Side-chain swaps in a minibinder against a BadM/Rrf2 family regulator

The target is a BadM/Rrf2 family transcriptional regulator from Thermodesulfobacteriales.

Target sequence: MRISRATDYGVRLVVYLAENPKRIIPRTEIAREMDIPGEFLAKIAQNLAKAGIIEIKQGRAGGYLLRRDPSELSLLEVVEALEGEICLNVCVGKPEACHLSKNCKVHLVWEAARDGLRKLLKGIPIANLKFSL

Starting binder sequence: SSFWELLANSATDKQARELMNHFLDTIKQLDTLKEFRFAFNVYKEIFDKLDYYGGFTIGKEFEKEFDKIMKANQ

Computed backbone of the complex, before any changes:
Amino acid sequence: MRISRATDYGVRLVVYLAENPKRIIPRTEIAREMDIPGEFLAKIAQNLAKAGIIEIKQGRAGGYLLRRDPSELSLLEVVEALEGEICLNVCVGKPEACHLSKNCKVHLVWEAARDGLRKLLKGIPIANLKFSL
Amino acid sequence: SSFWELLANSATDKQARELMNHFLDTIKQLDTLKEFRFAFNVYKEIFDKLDYYGGFTIGKEFEKEFDKIMKANQ
């Protein structure tokens, strides 16, 4: 089971914003301070903005601003904004596409892994995260 | 700095144990040795990562509880 590089970078972005919750932070500062390649940052920010987690400010003094309270924003919301619904394999995400799901209980194993990880992530507010490079 | 390191350092012991109990309840629903072995491999990997990054000892406890389930199914 793996989480994408985009998700890893997106969590870094949100944690950095959460440490400065009222400041509009330039894209270049985030890329430098959180070691996020610039090629990933624009798409990550777009997905986070689409989910209502951040705001993208335009113009010369522009950048990113956290729109959620870090104590109420869960790690799950950030992960799912970047991954979509957590889906560990095709049997869990699209059971009708897996010919074995009706006669094989392996899908229960993946469903429990997915549900358990989602519950764990939901129980971790962004405010509780500490990120140090 | 990895996602797993961040998760493991943020999760509480209670949360890790709740995850273990959820996985054990699922294992109790399985029928075949192949299914039991598959579940063990999937879940043990998750706990080994939590132990490695977070300093939990949940992997060994999970293995002990899994062995109890296997003995009960003999």

All structures and binding effects described here are computed predictions, and none has been measured in a laboratory.

The first mutant, Phe3→Met/Leu6→Glu, alters binder helix 1, where Phe3 rests against target Ile3, Leu75, Val79 and Leu121, and Leu6 against target Leu129 and Phe131. Computed binding is essentially unchanged, so the starting design remains the parent sequence. Met3 keeps target Ile3 and forms a backbone hydrogen bond to target Asp8, while Glu6 only grazes the target. The new bond may offset the lost packing.

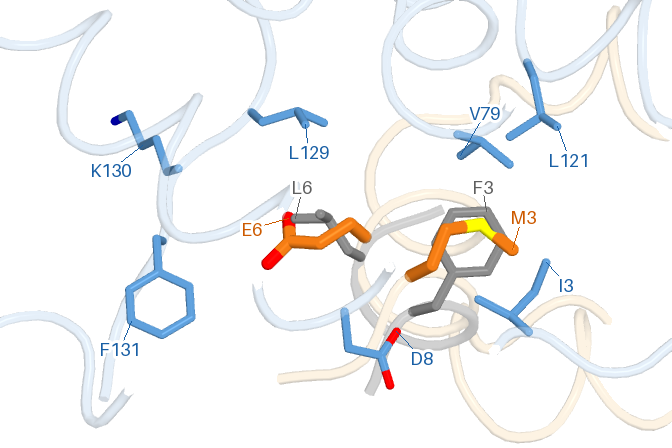
Phe3→Met/Leu6→Glu near target Ile3, Asp8, Leu129 and Phe131, with old side chains gray, new ones orange and target residues blue. Here and below, any dashes link polar atoms that lie close in one sampled model; the text follows the consensus of the predictions, so the two can differ.

Asp31→Leu replaces a binder loop residue that lies against target Lys105 and forms a salt bridge with it. The mutant is predicted to bind worse and is dropped. Leu31 finds no lasting contact, and the binder shifts, losing packing on target Ala112, Gly116 and Ile124 while helix 1 picks up other contacts. The charge pair probably helps hold the binder in position.

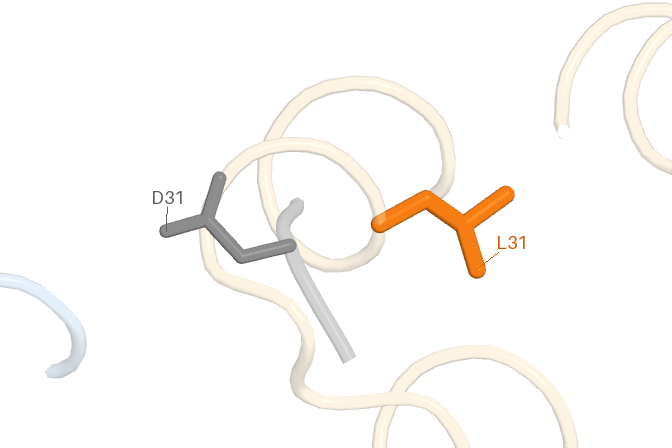
Asp31→Leu, with the old binder superimposed on the new pose and no target residue near enough to draw.

In binder helix 2, Gln29→His changes a residue whose backbone hydrogen-bonds to target Lys105. It scores level with the parent sequence and is not kept. His29 makes the same bond, which plausibly depends little on the side chain.

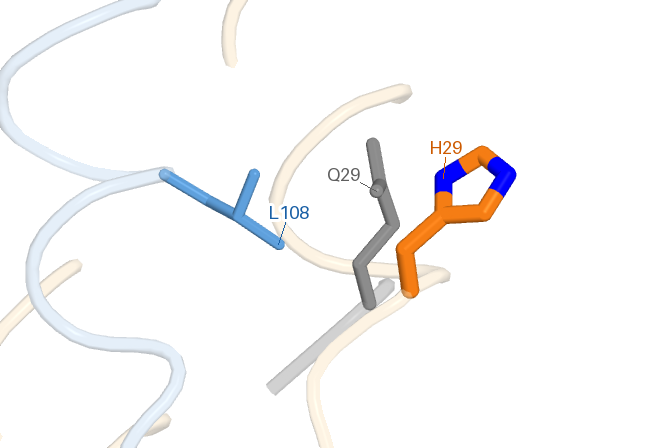
Gln29→His beside target Leu108.

Leu6→Met revisits the helix 1 residue that touches target Leu129 and Phe131. Computed binding goes up, and this mutant becomes the parent sequence. Met6 keeps both partners and also reaches target Leu75. Binder Ser2 gains a hydrogen bond to target Asp8, and binder Ser10 engages target Leu129 and the Lys130 backbone, although binder Phe3 loses target Leu121. The longer, flexible side chain may fit this hydrophobic patch more readily.

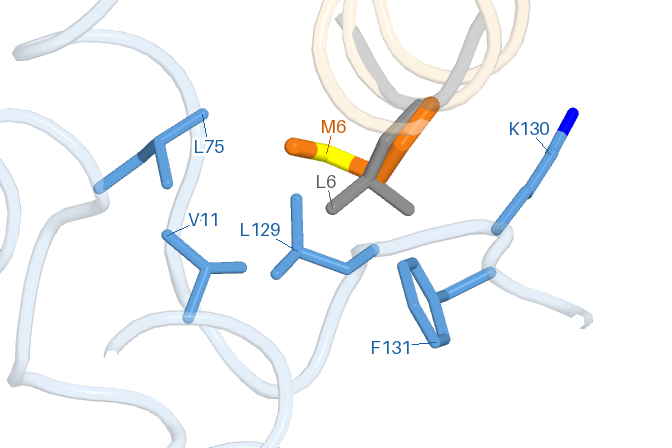
Leu6→Met among target Val11, Leu75, Leu129, Lys130 and Phe131.

Val42→Phe enlarges a binder helix 3 residue seated on target Val109 and Trp110. Predicted binding holds steady, and Val42 stays. The ring contacts target Ala113 instead, apparently trading one nonpolar surface for another of similar value.

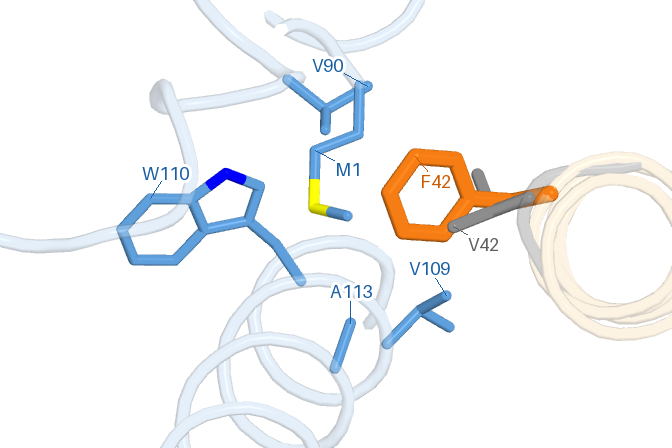
Val42→Phe near target Val109, Trp110 and Ala113.

Tyr43→Phe removes the hydroxyl from the neighboring binder residue, which hydrogen-bonds to the backbone of target Val109 and presses on Val109 and Ala113. The mutant is expected to bind about as well as the parent sequence, which is retained. Phe43 loses the bond but keeps the packing and adds target Ala112, suggesting that the hydroxyl is dispensable.

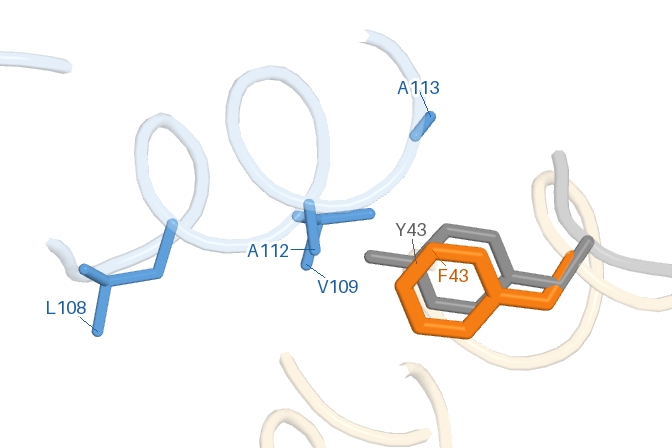
Tyr43→Phe with target Leu108, Val109, Ala112 and Ala113.

Tyr43→Leu takes away both the hydrogen bond and the ring that covers target Val109 and Ala113. Computed binding is again about the same, and Tyr43 stays. Leu43 still touches both residues, so nonpolar contact seems sufficient here.

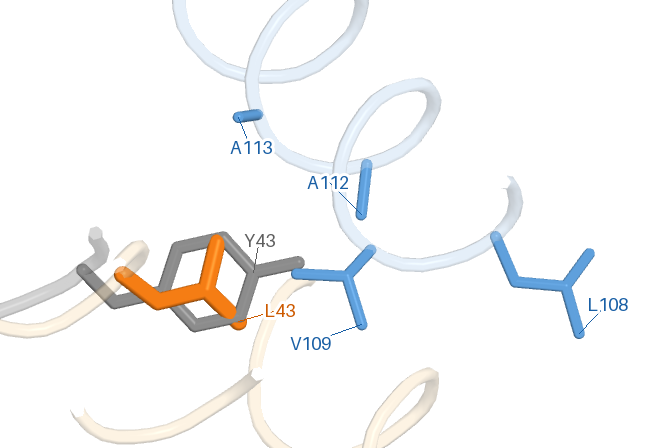
Tyr43→Leu with target Leu108, Val109, Ala112 and Ala113.

Glu45→Asp shortens a helix 3 side chain that only brushes target Met1. The swap has no clear predicted effect and is not adopted. Asp45 has no persistent target partner, consistent with a peripheral position.

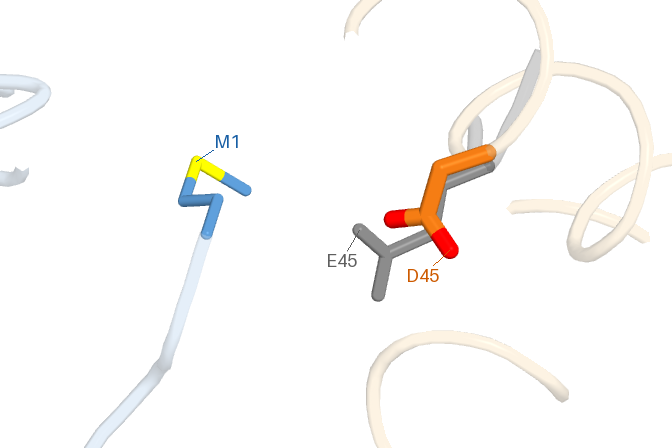
Glu45→Asp near target Met1.

Ser10→Ile changes a helix 1 residue that sits against target Ile124 and Leu129 and hydrogen-bonds to the Lys130 backbone. The swap is predicted to destabilize the complex and is discarded. Ile10 keeps the packing without the bond, and binder Phe3 regains target Leu121. A bulky, branched side chain may fit poorly beside this target loop, so the missing bond need not be the cause.

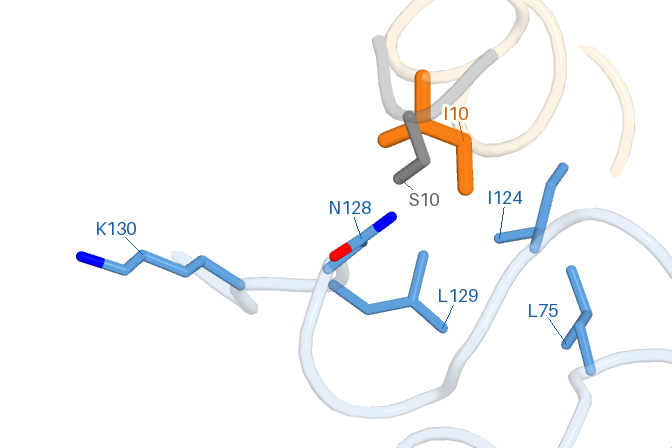
Ser10→Ile among target Leu75, Ile124, Asn128, Leu129 and Lys130.

Phe3→Pro/Leu7→Phe alters helix 1 where binder Phe3 now contacts target Ile3, Val11 and Val79, and binder Leu7 contacts target Leu120 and Leu121. This mutant scores below the parent sequence and is set aside. Pro3 retains only target Ile3, while Phe7 meets target Met1, Ile3, Leu75 and Leu121. Binder Ser2, Trp4 and Met6 lose target Asp8, Met1 and Leu75, respectively. Proline may cover too little surface, or the new ring may crowd its neighbors, but the effects cannot be separated.

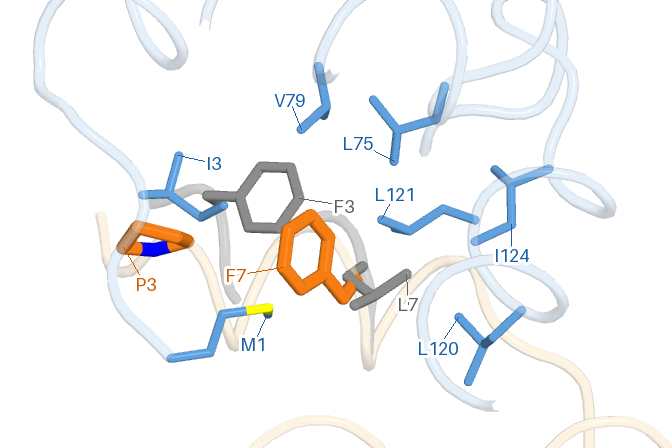
Phe3→Pro/Leu7→Phe near target Met1, Ile3, Leu75, Val79, Leu120 and Leu121.

Leu30→Met lengthens a binder loop residue that touches target Val109. Predicted binding is comparable, and Leu30 stays. Met30 additionally reaches target Lys105 and Leu108, and the contacts do not explain why this brings no benefit.

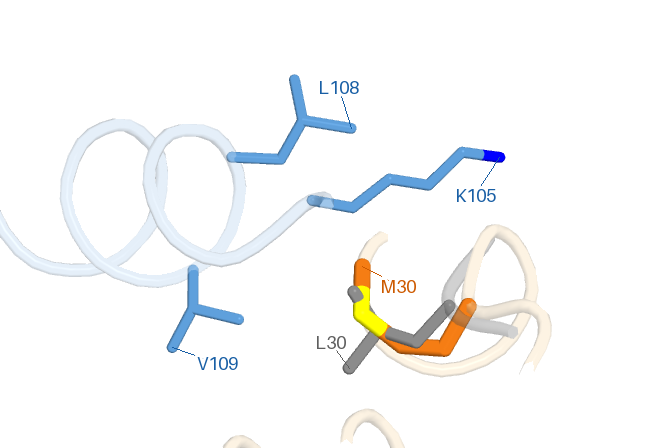
Leu30→Met beside target Lys105, Leu108 and Val109.

Gln15→Phe replaces a helix 2 residue that leans on target Leu120 and hydrogen-bonds to the backbone of target Gly123. Computed binding goes down sharply, and the mutant is rejected. Phe15 touches target Lys119 and Leu120 but cannot make the bond. Binder Ser2, Met6 and Ser10 also lose target Asp8, Leu75 and Leu129, respectively, though binder Phe3 regains target Leu121. The glutamine amide probably acts as an anchor that also helps seat helix 1.

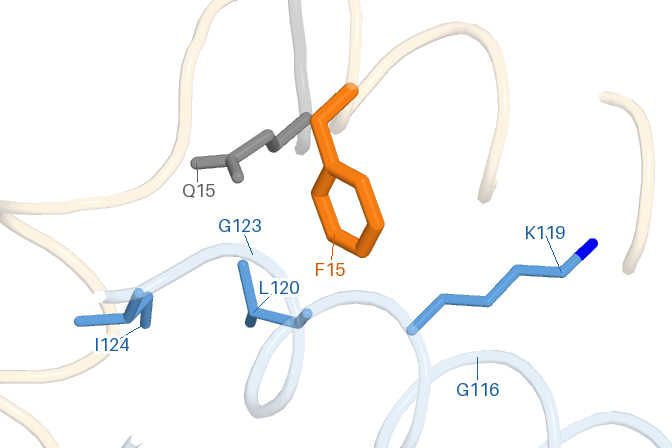
Gln15→Phe near target Lys119, Leu120 and Gly123.

Glu35→Tyr changes a helix 3 residue that lies along target Lys105 and hydrogen-bonds to its backbone. The mutant scores about even with the parent sequence, which stands. Tyr35 keeps the packing but not the bond, binder Thr26 leaves target Leu108, and binder Gln29 and Asp31 lose, respectively, their hydrogen bond and packing with target Lys105. These interactions may matter little, or the ring may compensate.

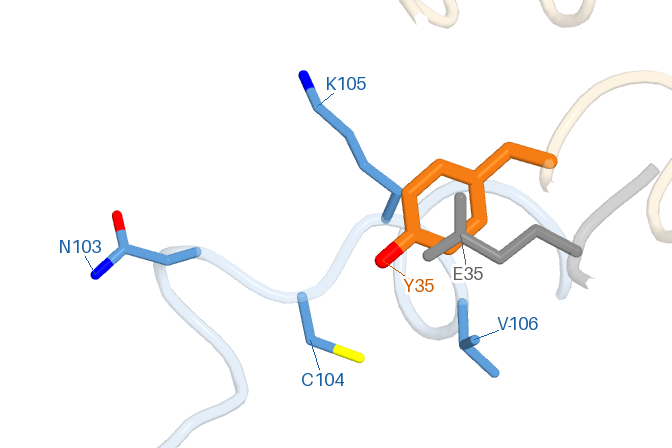
Glu35→Tyr beside target Asn103, Cys104, Lys105 and Val106.

Ala11→Gln enlarges a binder loop residue in marginal contact with target Leu120 and Ile124. The result is expected to be a weaker binder and is not carried forward. Gln11 hydrogen-bonds to the backbone of target Gly123, but the pose moves. Among other rearrangements, binder Leu7 exchanges target Leu120 and Leu121 for Ile124, and binder Met6 loses target Leu75. Accommodating the longer side chain likely costs more than its bond returns.

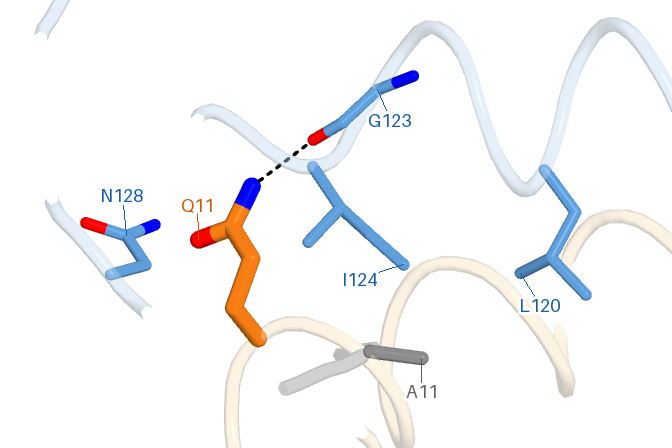
Ala11→Gln with target Leu120, Gly123, Ile124 and Asn128.

Phe3→Trp enlarges the binder ring that contacts target Ile3, Val11 and Val79. This mutant is predicted to bind worse, so Phe3 stays. Trp3 lies against target Arg2 instead, while binder Ser2 and Ser10 lose their hydrogen bonds to the target. The indole appears too large for the hydrophobic site.

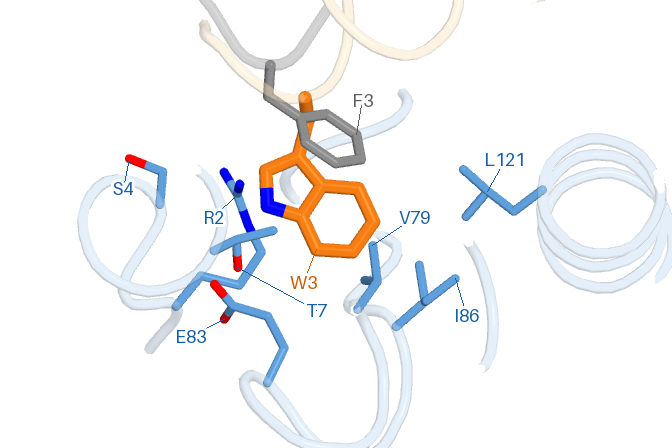
Phe3→Trp near target Arg2, Val79 and Leu121, with the old binder superimposed on the new pose.

Ser10→Ala/Tyr52→Lys changes both the serine that meets target Ile124, Leu129 and the Lys130 backbone and a helix 3 tyrosine with no stable target contact. The mutant is predicted to bind better and becomes the parent sequence. Ala10 nestles against target Ile124 and Asn128, while Lys52 remains off the interface. Binder Phe3 gains target Leu75, and binder Met6 loses target Leu75 and Leu129. Alongside the isoleucine result, this suggests that small size matters more than hydrogen bonding at position 10, but neither swap was tried alone, and Lys52 may contribute indirectly.

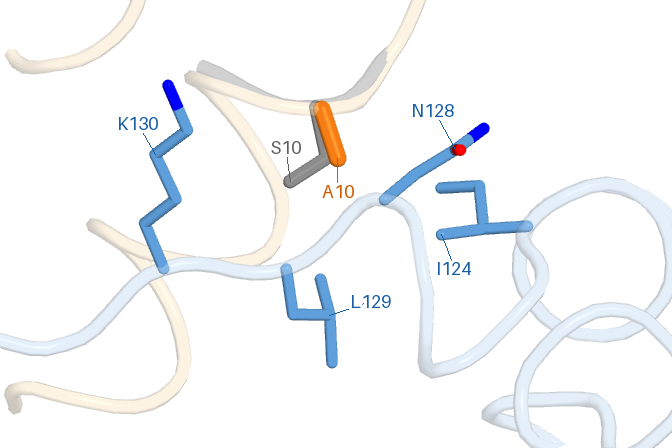
Ser10→Ala beside target Ile124, Asn128, Leu129 and Lys130.

The best design overall carries Leu6→Met/Ser10→Ala/Tyr52→Lys. It is predicted to bind far better than the starting design, and its interface is modelled with confidence.

Final binder sequence: SSFWEMLANAATDKQARELMNHFLDTIKQLDTLKEFRFAFNVYKEIFDKLDKYGGFTIGKEFEKEFDKIMKANQ

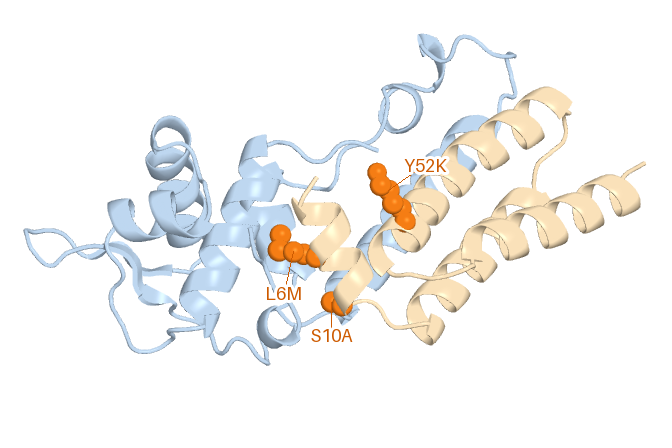
The whole final complex, with the target pale blue, the binder pale orange and the side chains that differ from the start as orange spheres.

The predictions favor a binder whose first helix presents well-fitted hydrophobic side chains: Phe3 against target Ile3, Val11, Leu75 and Val79, Met6 against target Val11 and Phe131, and Leu7 against target Leu120 and Leu121. They also favor small residues at binder positions 10 and 11, a Gln15 hydrogen bond to the target Gly123 backbone, and an Asp31 salt bridge to target Lys105. Binder Phe23, Leu30, Phe38, Val42 and Tyr43 cover the target helix around Val109 and Ala113, where positions 30, 42 and 43 accept the other hydrophobic residues tried without predicted gain. The swaps to avoid are those that replace Gln15 or Asp31 with a hydrophobic residue, add bulk at binder positions 3, 10 or 11, or pair Pro3 with Phe7.